# Recognition of a bacterial RNA methyltransferase by a minibinder

Target, a bacterial RNA methyltransferase (possibly a single domain): MAYDKKIAEQIREVLPPTTHIEERKMFGGIAFLLDGKMSVGVLNDVLVARVAPEDAEKLLSTKGVRPMDFTGRPMKGFLYVEQEAISTKAALKKWVDRSLSYTKSLPQKKKKR

Starting minibinder: SEEEEFDEDEVDEMLEELEKLEKKLKKMGNEKLLEYVKELKRWLREWKKNNDEDEDFDFDFVADPYENLKDVVEEAIKEYEKKR

Predicted starting complex, target first:
Amino acid sequence: MAYDKKIAEQIREVLPPTTHIEERKMFGGIAFLLDGKMSVGVLNDVLVARVAPEDAEKLLSTKGVRPMDFTGRPMKGFLYVEQEAISTKAALKKWVDRSLSYTKSLPQKKKKR
Amino acid sequence: SEEEEFDEDEVDEMLEELEKLEKKLKKMGNEKLLEYVKELKRWLREWKKNNDEDEDFDFDFVADPYENLKDVVEEAIKEYEKKR
Repeated sequence: MAYDKKIAEQIREVLPPTTHIEERKMFGGIAFLLDGKMSVGVLNDVLVARVAPEDAEKLLSTKGVRPMDFTGRPMKGFLYVEQEAISTKAALKKWVDRSLSYTKSLPQKKKKR
Repeated sequence: SEEEEFDEDEVDEMLEELEKLEKKLKKMGNEKLLEYVKELKRWLREWKKNNDEDEDFDFDFVADPYENLKDVVEEAIKEYEKKR
């Protein structure tokens, strides 16, 4: 299954204009990368949100939020967010901003030479 | 462990294991997991082609799917072989 292109367009509409975001198709969906790091994405009909692992437990109590487990086991710090939780532009922007903020705080990893 | 630097040897080991997993998944006919393995291999190979030493690469986003796929494929193989 591909990904819901309407959700991807909604993400583009709420992205901050001064942030370098690269889009990459992967795992049957699309990822929005901040400085080369996965931040948000779309798989099938849900938002994929990268968050701080320590925040994930609290966020999982939100209706429409569940662990990202596309390989069969949950990935730390990655959540699926159902359309009911992003049904407004404001709700989607809140999720996107949270993920971008977390991703921006991550240390850079360099190719070893 | 993977938050500072990583090298081509680690990626080469991941690619070798993914090729073994791919062969097994083809024999089993598991197209969903086979698709995931192929996508991960493509991503790792693109990383290897990039010679920019300042390249920022999300190794944590790659490593977790890799480890999960190893475990899931191993369990699927056990179930497949029980039918024999």

All structures and binding outcomes here were predicted by computer, and none was measured.

## The binder's connecting loop, opening strand and third helix

The first step, N51P, was predicted to be tolerated without any gain, so the starting design remained the incumbent. Asn51, in the loop between the binder's second and third helices, had only grazed target Lys111, and proline made no lasting contact. Binder Asp56 also lost its salt bridge to target Lys37, at no evident net cost.

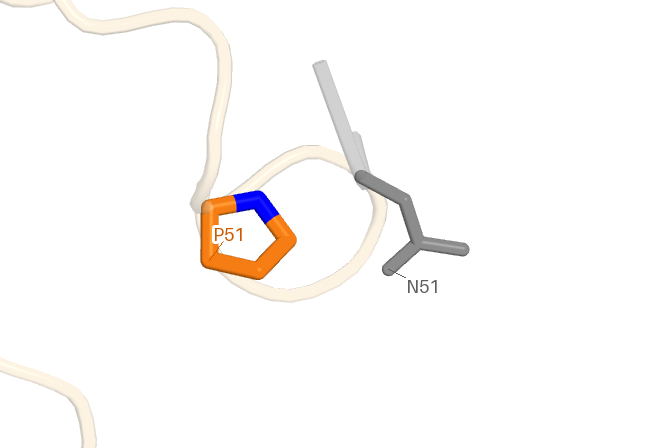
N51P, with the old binder laid onto the new pose (old side chain gray, new orange); target residues, blue in the close-ups, are too distant to appear here. Here and below, any dashes link polar atoms that lie close in one sampled model; the description keeps to bonds found in a majority of the models.

The second step, F6V/D64Q, was strongly favored by the calculation and became the incumbent. On the binder's opening strand, Val6 kept the phenylalanine's packing against target Lys109 and backbone hydrogen bonding with Lys112, and added backbone pairing with Lys110. Valine's branched side chain generally suits strands. In the third helix, Gln64 still lay against target Met75, as aspartate had, but also reached Lys76 and hydrogen-bonded to its backbone. Either mutation, or both, could have supplied the gain.

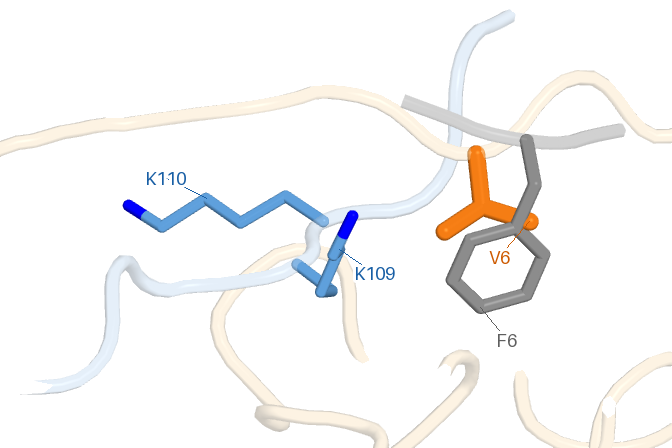
F6V beside target Lys109 and Lys110.

D71P came out behind in the prediction and was dropped. Aspartate and proline alike only brushed target Arg73, but the pose shifted: binder Trp43 left target Met26 for Met68 and Phe70, and binder Leu40 came away from Phe27. Proline lacks the amide hydrogen that a helix relies on, so distortion of the third helix was a plausible cause.

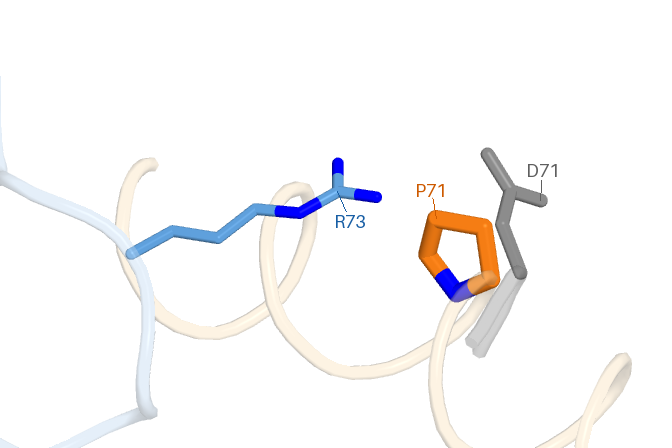
D71P near target Arg73, with the old binder laid onto the new pose.

## Facing the target's lysine-rich tail

E5Y was predicted to stabilize the complex and was carried forward. Glu5, on the binder's strand, had rested against target Lys112, whereas tyrosine lay against both Lys110 and Lys112. Lysine carries its charge on a long hydrocarbon stem, and the broad ring probably gave these stems a better surface to pack on.

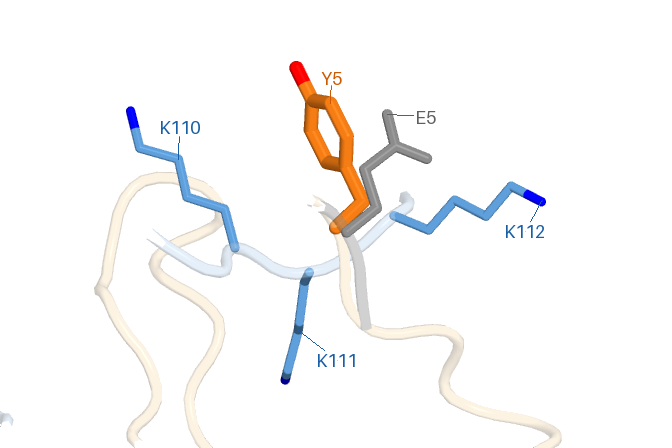
E5Y with target Lys110, Lys111 and Lys112.

Next door, E4L was computed to be highly unfavorable and was discarded. Binder Glu4 had packed against target Pro107 and Lys109, formed a salt bridge with Lys109, and paired its backbone with Gln108 and Lys110. Leucine retained only the Pro107 contact, and binder Lys48 and Asp54 also lost their links to the tail. The penalty seemed to reflect a general loosening in this model, beyond the missing charge.

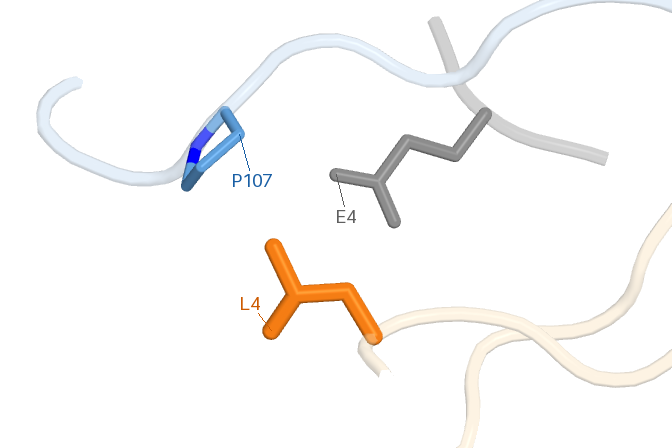
E4L near target Pro107, with the old binder laid onto the new pose.

S1A/E46P fell far behind the incumbent in the prediction. The binder's first residue merely traded a faint contact with target Gln108 for one with Leu106. In the second helix, Pro46 gave up the glutamate's salt bridge to target Arg24, while binder Asp56 and Phe57 lost hydrogen bonds to the backbone of target Lys109. A helical proline that also removed an ion pair was the likelier culprit, although it was not tested alone.

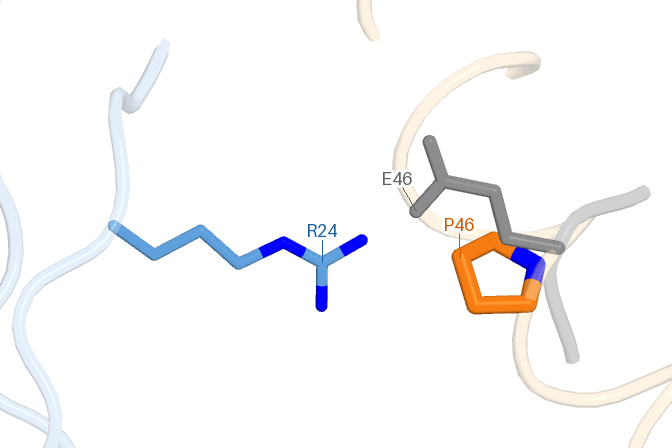
E46P opposite target Arg24.

The calculation heavily disfavored V6K/F57W, and neither mutation was kept. Lys6 lost all the steady contacts that valine had made, perhaps because it set a positive charge against a positive tail. In the binder's loop, Phe57 had paired its backbone with target Lys109, but tryptophan packed against target Arg24 and Leu33 instead. The pose shifted, and binder Glu3 parted from target Lys110.

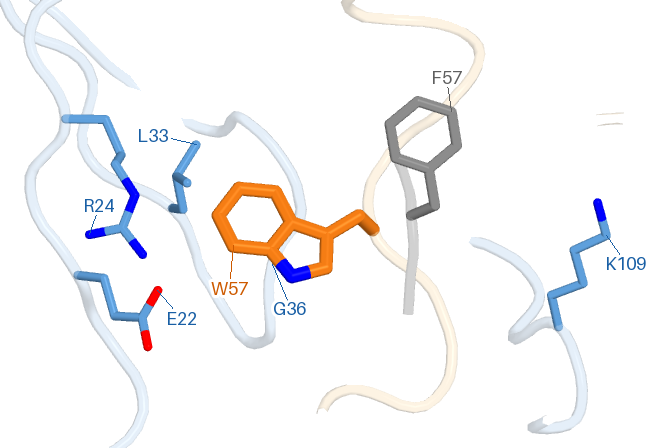
F57W among target Glu22, Arg24, Leu33, Gly36 and Lys109.

D9W/D54K was predicted to be very damaging and was set aside. Position 9, in the binder's first helix, had no stable target contact with either side chain. In the loop, Asp54 had formed a salt bridge with target Lys110, which lysine could not replace, and binder Asp56 lost its hydrogen bond to the backbone of target Lys109. Charge reversal offered the readiest explanation, though an effect of Trp9 on the fold could not be excluded.

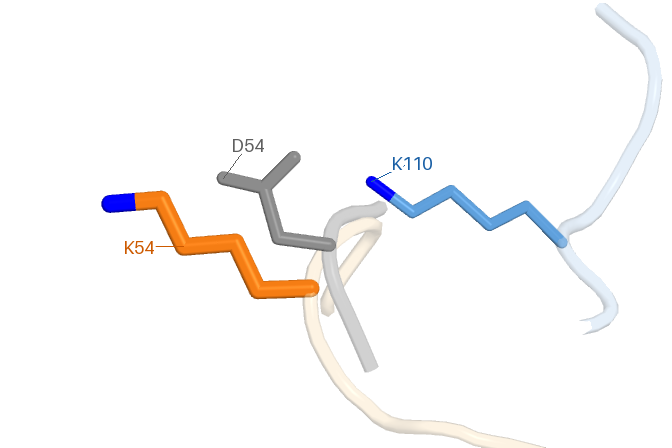
D54K near target Lys110.

E8D was predicted to destabilize the complex severely, leaving the incumbent in place. Glu8, in the binder's first helix, had formed a salt bridge with target Lys111. Aspartate, equally charged but a methylene shorter, hardly reached that lysine, and binder Glu4 lost its backbone pairing with target Gln108. Reach apparently mattered as well as charge.

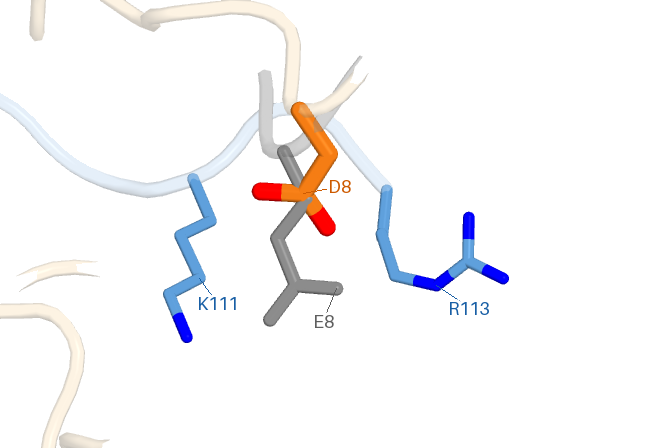
E8D with target Lys111 and Arg113.

## The third helix and the target's hydrophobic patch

P65T came out ahead in the prediction and became the incumbent. Pro65, in the binder's third helix, had packed against target Phe70 and Met75, while threonine only skimmed these residues, Phe27 and Thr71. Its own contacts therefore did not explain the gain. Removing proline may have let the helices settle differently: binder Phe61 exchanged target Met38 for Phe70, binder Glu39 gained target Met26, and binder Asp60 switched its salt bridge from target Lys109 to Arg50.

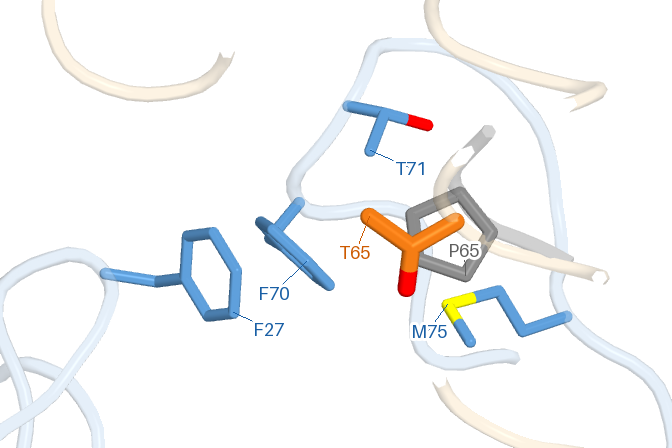
P65T among target Phe27, Phe70, Thr71 and Met75.

## Strand pairing and polar contacts

E4L/E55K left the predicted binding essentially unchanged and was not adopted. Leu4 again lacked the salt bridge to target Lys109 and the pairing with Gln108, but this time it still packed on Pro107 and Lys109 and paired with Lys110. In the binder's loop, Glu55 had hardly touched target Lys109 and Lys110, whereas Lys55 formed a salt bridge with target Glu22. That bridge may have compensated, or the threonine-bearing incumbent may have accommodated leucine more easily.

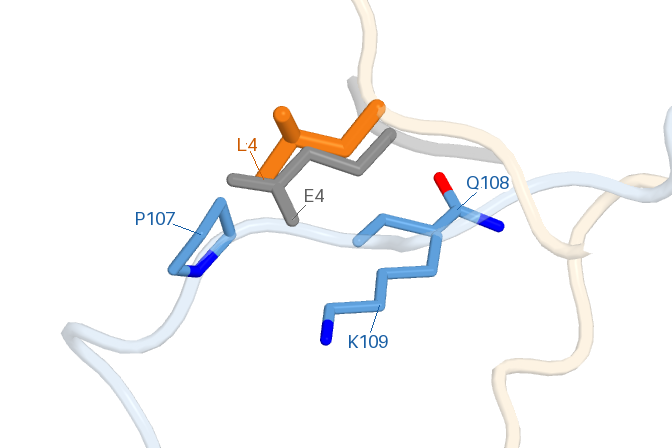
E4L beside target Pro107, Gln108 and Lys109.

N68T was neither favored nor disfavored by the calculation, and asparagine stayed. From the binder's third helix, Asn68 had packed against target Thr71 and Arg73 and hydrogen-bonded to the backbone of Arg73 and Pro74. Threonine kept the Arg73 packing and hydrogen-bonded to Thr71 instead, so one small polar residue seemed able to stand in for another.

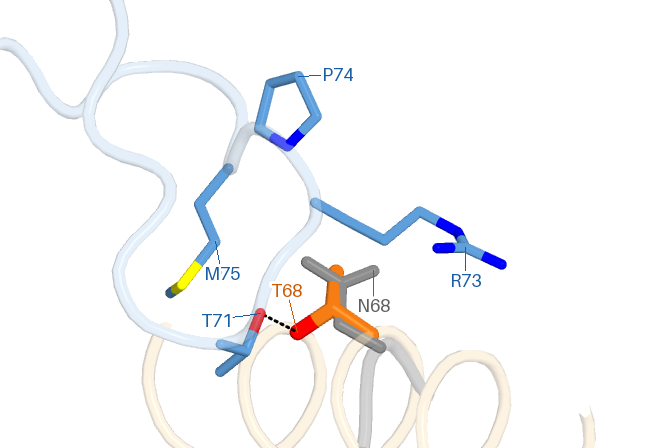
N68T with target Thr71, Arg73, Pro74 and Met75.

E3S was predicted to be tolerated but no better, and was not retained. On the binder's strand, serine preserved the glutamate's packing against target Lys110 while losing the salt bridge. That ion pair appeared dispensable, possibly because binder Asp54 also served the same lysine.

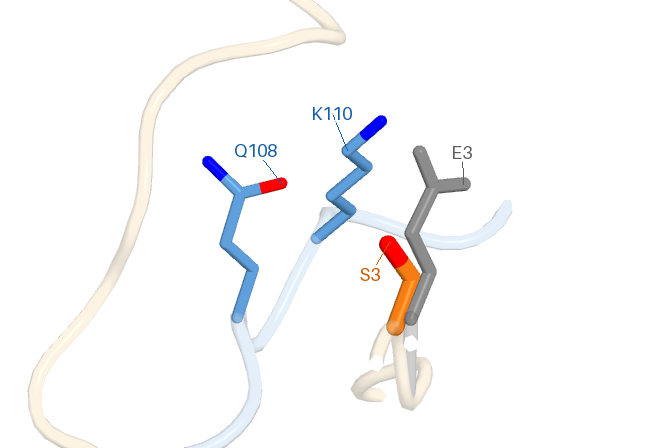
E3S beside target Gln108 and Lys110.

E4L/F57V was computed to be unfavorable and was rejected. Leu4 again kept its packing and its pairing with target Lys110, without the salt bridge or the Gln108 pairing. Val57 lost the phenylalanine's backbone bond to target Lys109 and only grazed Gly36, while binder Asp56 stopped packing against target Lys37 and Gln108. A rearranged binder loop may have added to the strand's losses.

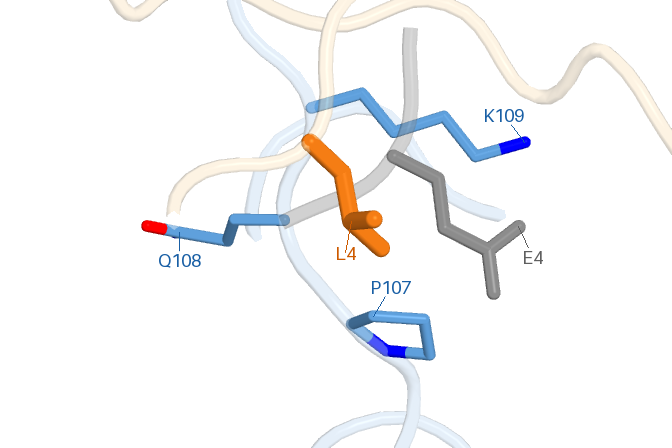
E4L with target Pro107, Gln108 and Lys109.

## Around the target's Met26 and Phe27

F57E/F61M was disfavored by the calculation, so the incumbent stood. Glu57, like valine, lost the backbone bond to target Lys109 and lay just within reach of Gly36. In the binder's third helix, Phe61 had nestled among target Met26, Phe27, Phe70, Met75 and Phe78. Methionine kept Met26 and Phe78 and gained Met38, but lost the rest. A slender chain probably filled this patch less well than a ring, though the two mutations were not separated.

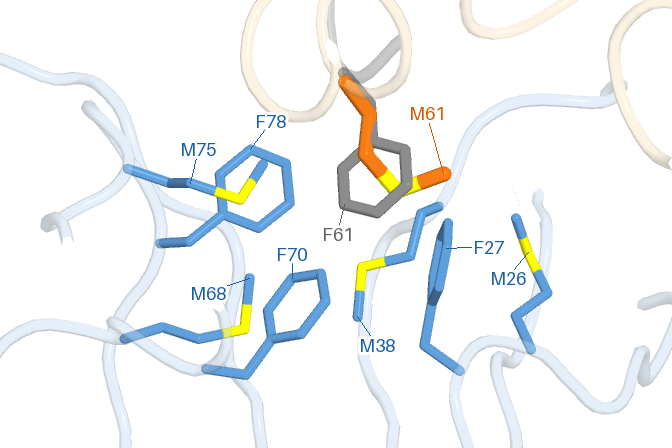
F61M among target Met26, Phe27, Met38, Met68, Phe70, Met75 and Phe78.

E4L/E39D came out level in the prediction and was not carried forward. Leu4 held the same reduced contacts as alongside Val57. In the binder's second helix, Asp39 matched glutamate, packing against target Met26 and Phe27 and hydrogen-bonding to the Phe27 backbone. With no new salt bridge to compensate, this suggested that Glu4 was replaceable while the strand stayed paired. Binder Phe57 lost its backbone bond to target Lys109, so that bond alone was unlikely to explain the earlier setbacks at position 57.

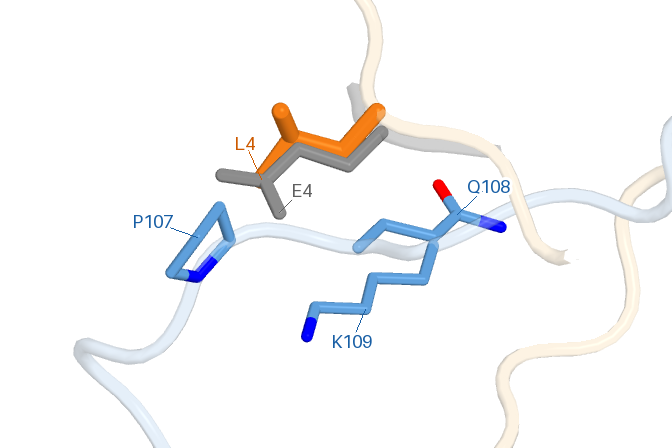
E4L against target Pro107, Gln108 and Lys109.

E39R/N51D was predicted to destabilize the complex and was dropped. Binder Arg39 still lay against target Phe27 but lost the Met26 packing and the hydrogen bond to the Phe27 backbone. Position 51 had no steady target contact before or after. This pointed to position 39, where either acid could accept a hydrogen bond and arginine, a donor, could not, although Asp51 may have contributed.

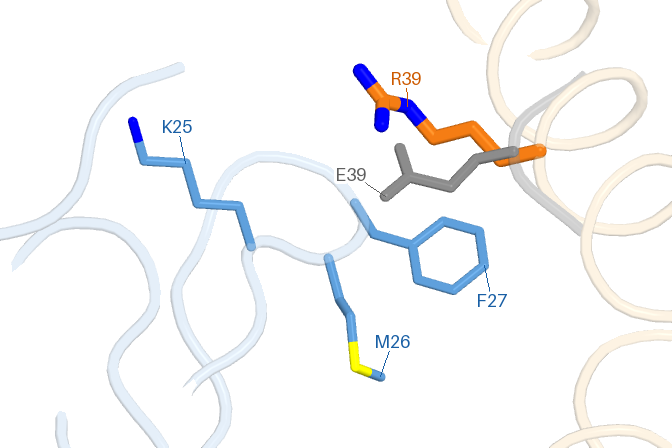
E39R with target Lys25, Met26 and Phe27.

## Opposite the target's arginines

E46L/D60S came out behind in the prediction and was not kept. Leu46, in the binder's second helix, lost the salt bridge to target Arg24 and made no lasting contact. Ser60, in the third helix, lost the salt bridge to target Arg50 and only brushed it. Removing these ion pairs probably caused the decline, in unknown proportions.

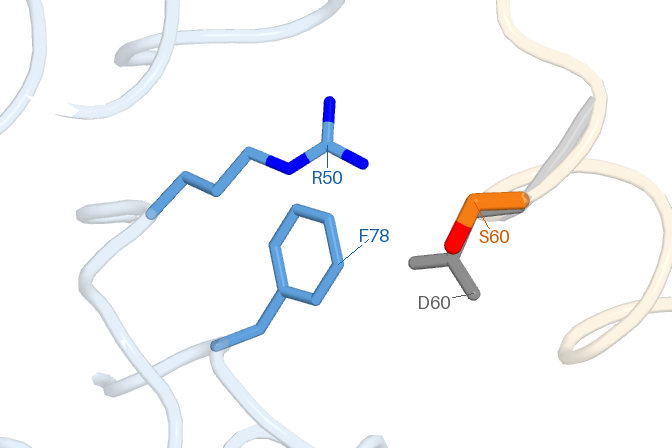
D60S near target Arg50 and Phe78.

## What the target asks of a binder

The best design overall carried E5Y/F6V/D64Q/P65T. It came out far ahead of the start in the prediction, with a confidently modelled interface.

Its sequence: SEEEYVDEDEVDEMLEELEKLEKKLKKMGNEKLLEYVKELKRWLREWKKNNDEDEDFDFDFVAQTYENLKDVVEEAIKEYEKKR

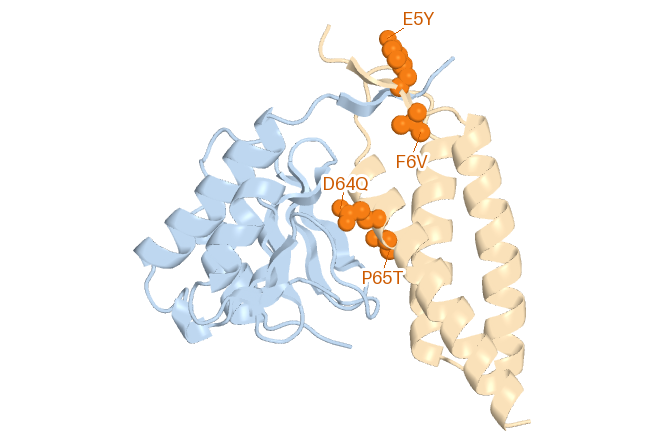
The final complex, with the target pale blue, the binder pale orange and side chains that differ from the start as orange spheres.

The predictions favored a binder strand paired, backbone to backbone, with the target's tail from Gln108 to Lys112. Tyrosine at binder position 5 suited the lysine stems, and valine at 6 preserved the pairing. Glutamate at 3 was dispensable, while glutamate at 4 was the safer choice, since leucine there ranged from neutral in combination to very damaging alone.

Around the target's positive charges, the calculations favored well-placed acids on the binder: the full length of Glu8 for target Lys111 and, on evidence from paired mutations, Asp54 for Lys110, Glu46 for Arg24 and Asp60 for Arg50. At the hydrophobic patch, the preferred design offered Phe61, flanked by Tyr36 and Trp43, with an acid at 39 for the backbone of target Phe27. Along the target's Phe70 to Lys76 loop, it used glutamine at 64, threonine at 65 and a small polar residue at 68.

The predictions argued against proline at helical binder positions 46, 65 and 71, positive side chains at 6, 39 and 54, and replacement of Phe57 or Phe61. Of these warnings, only those against proline at 65 and 71 rested on single mutations.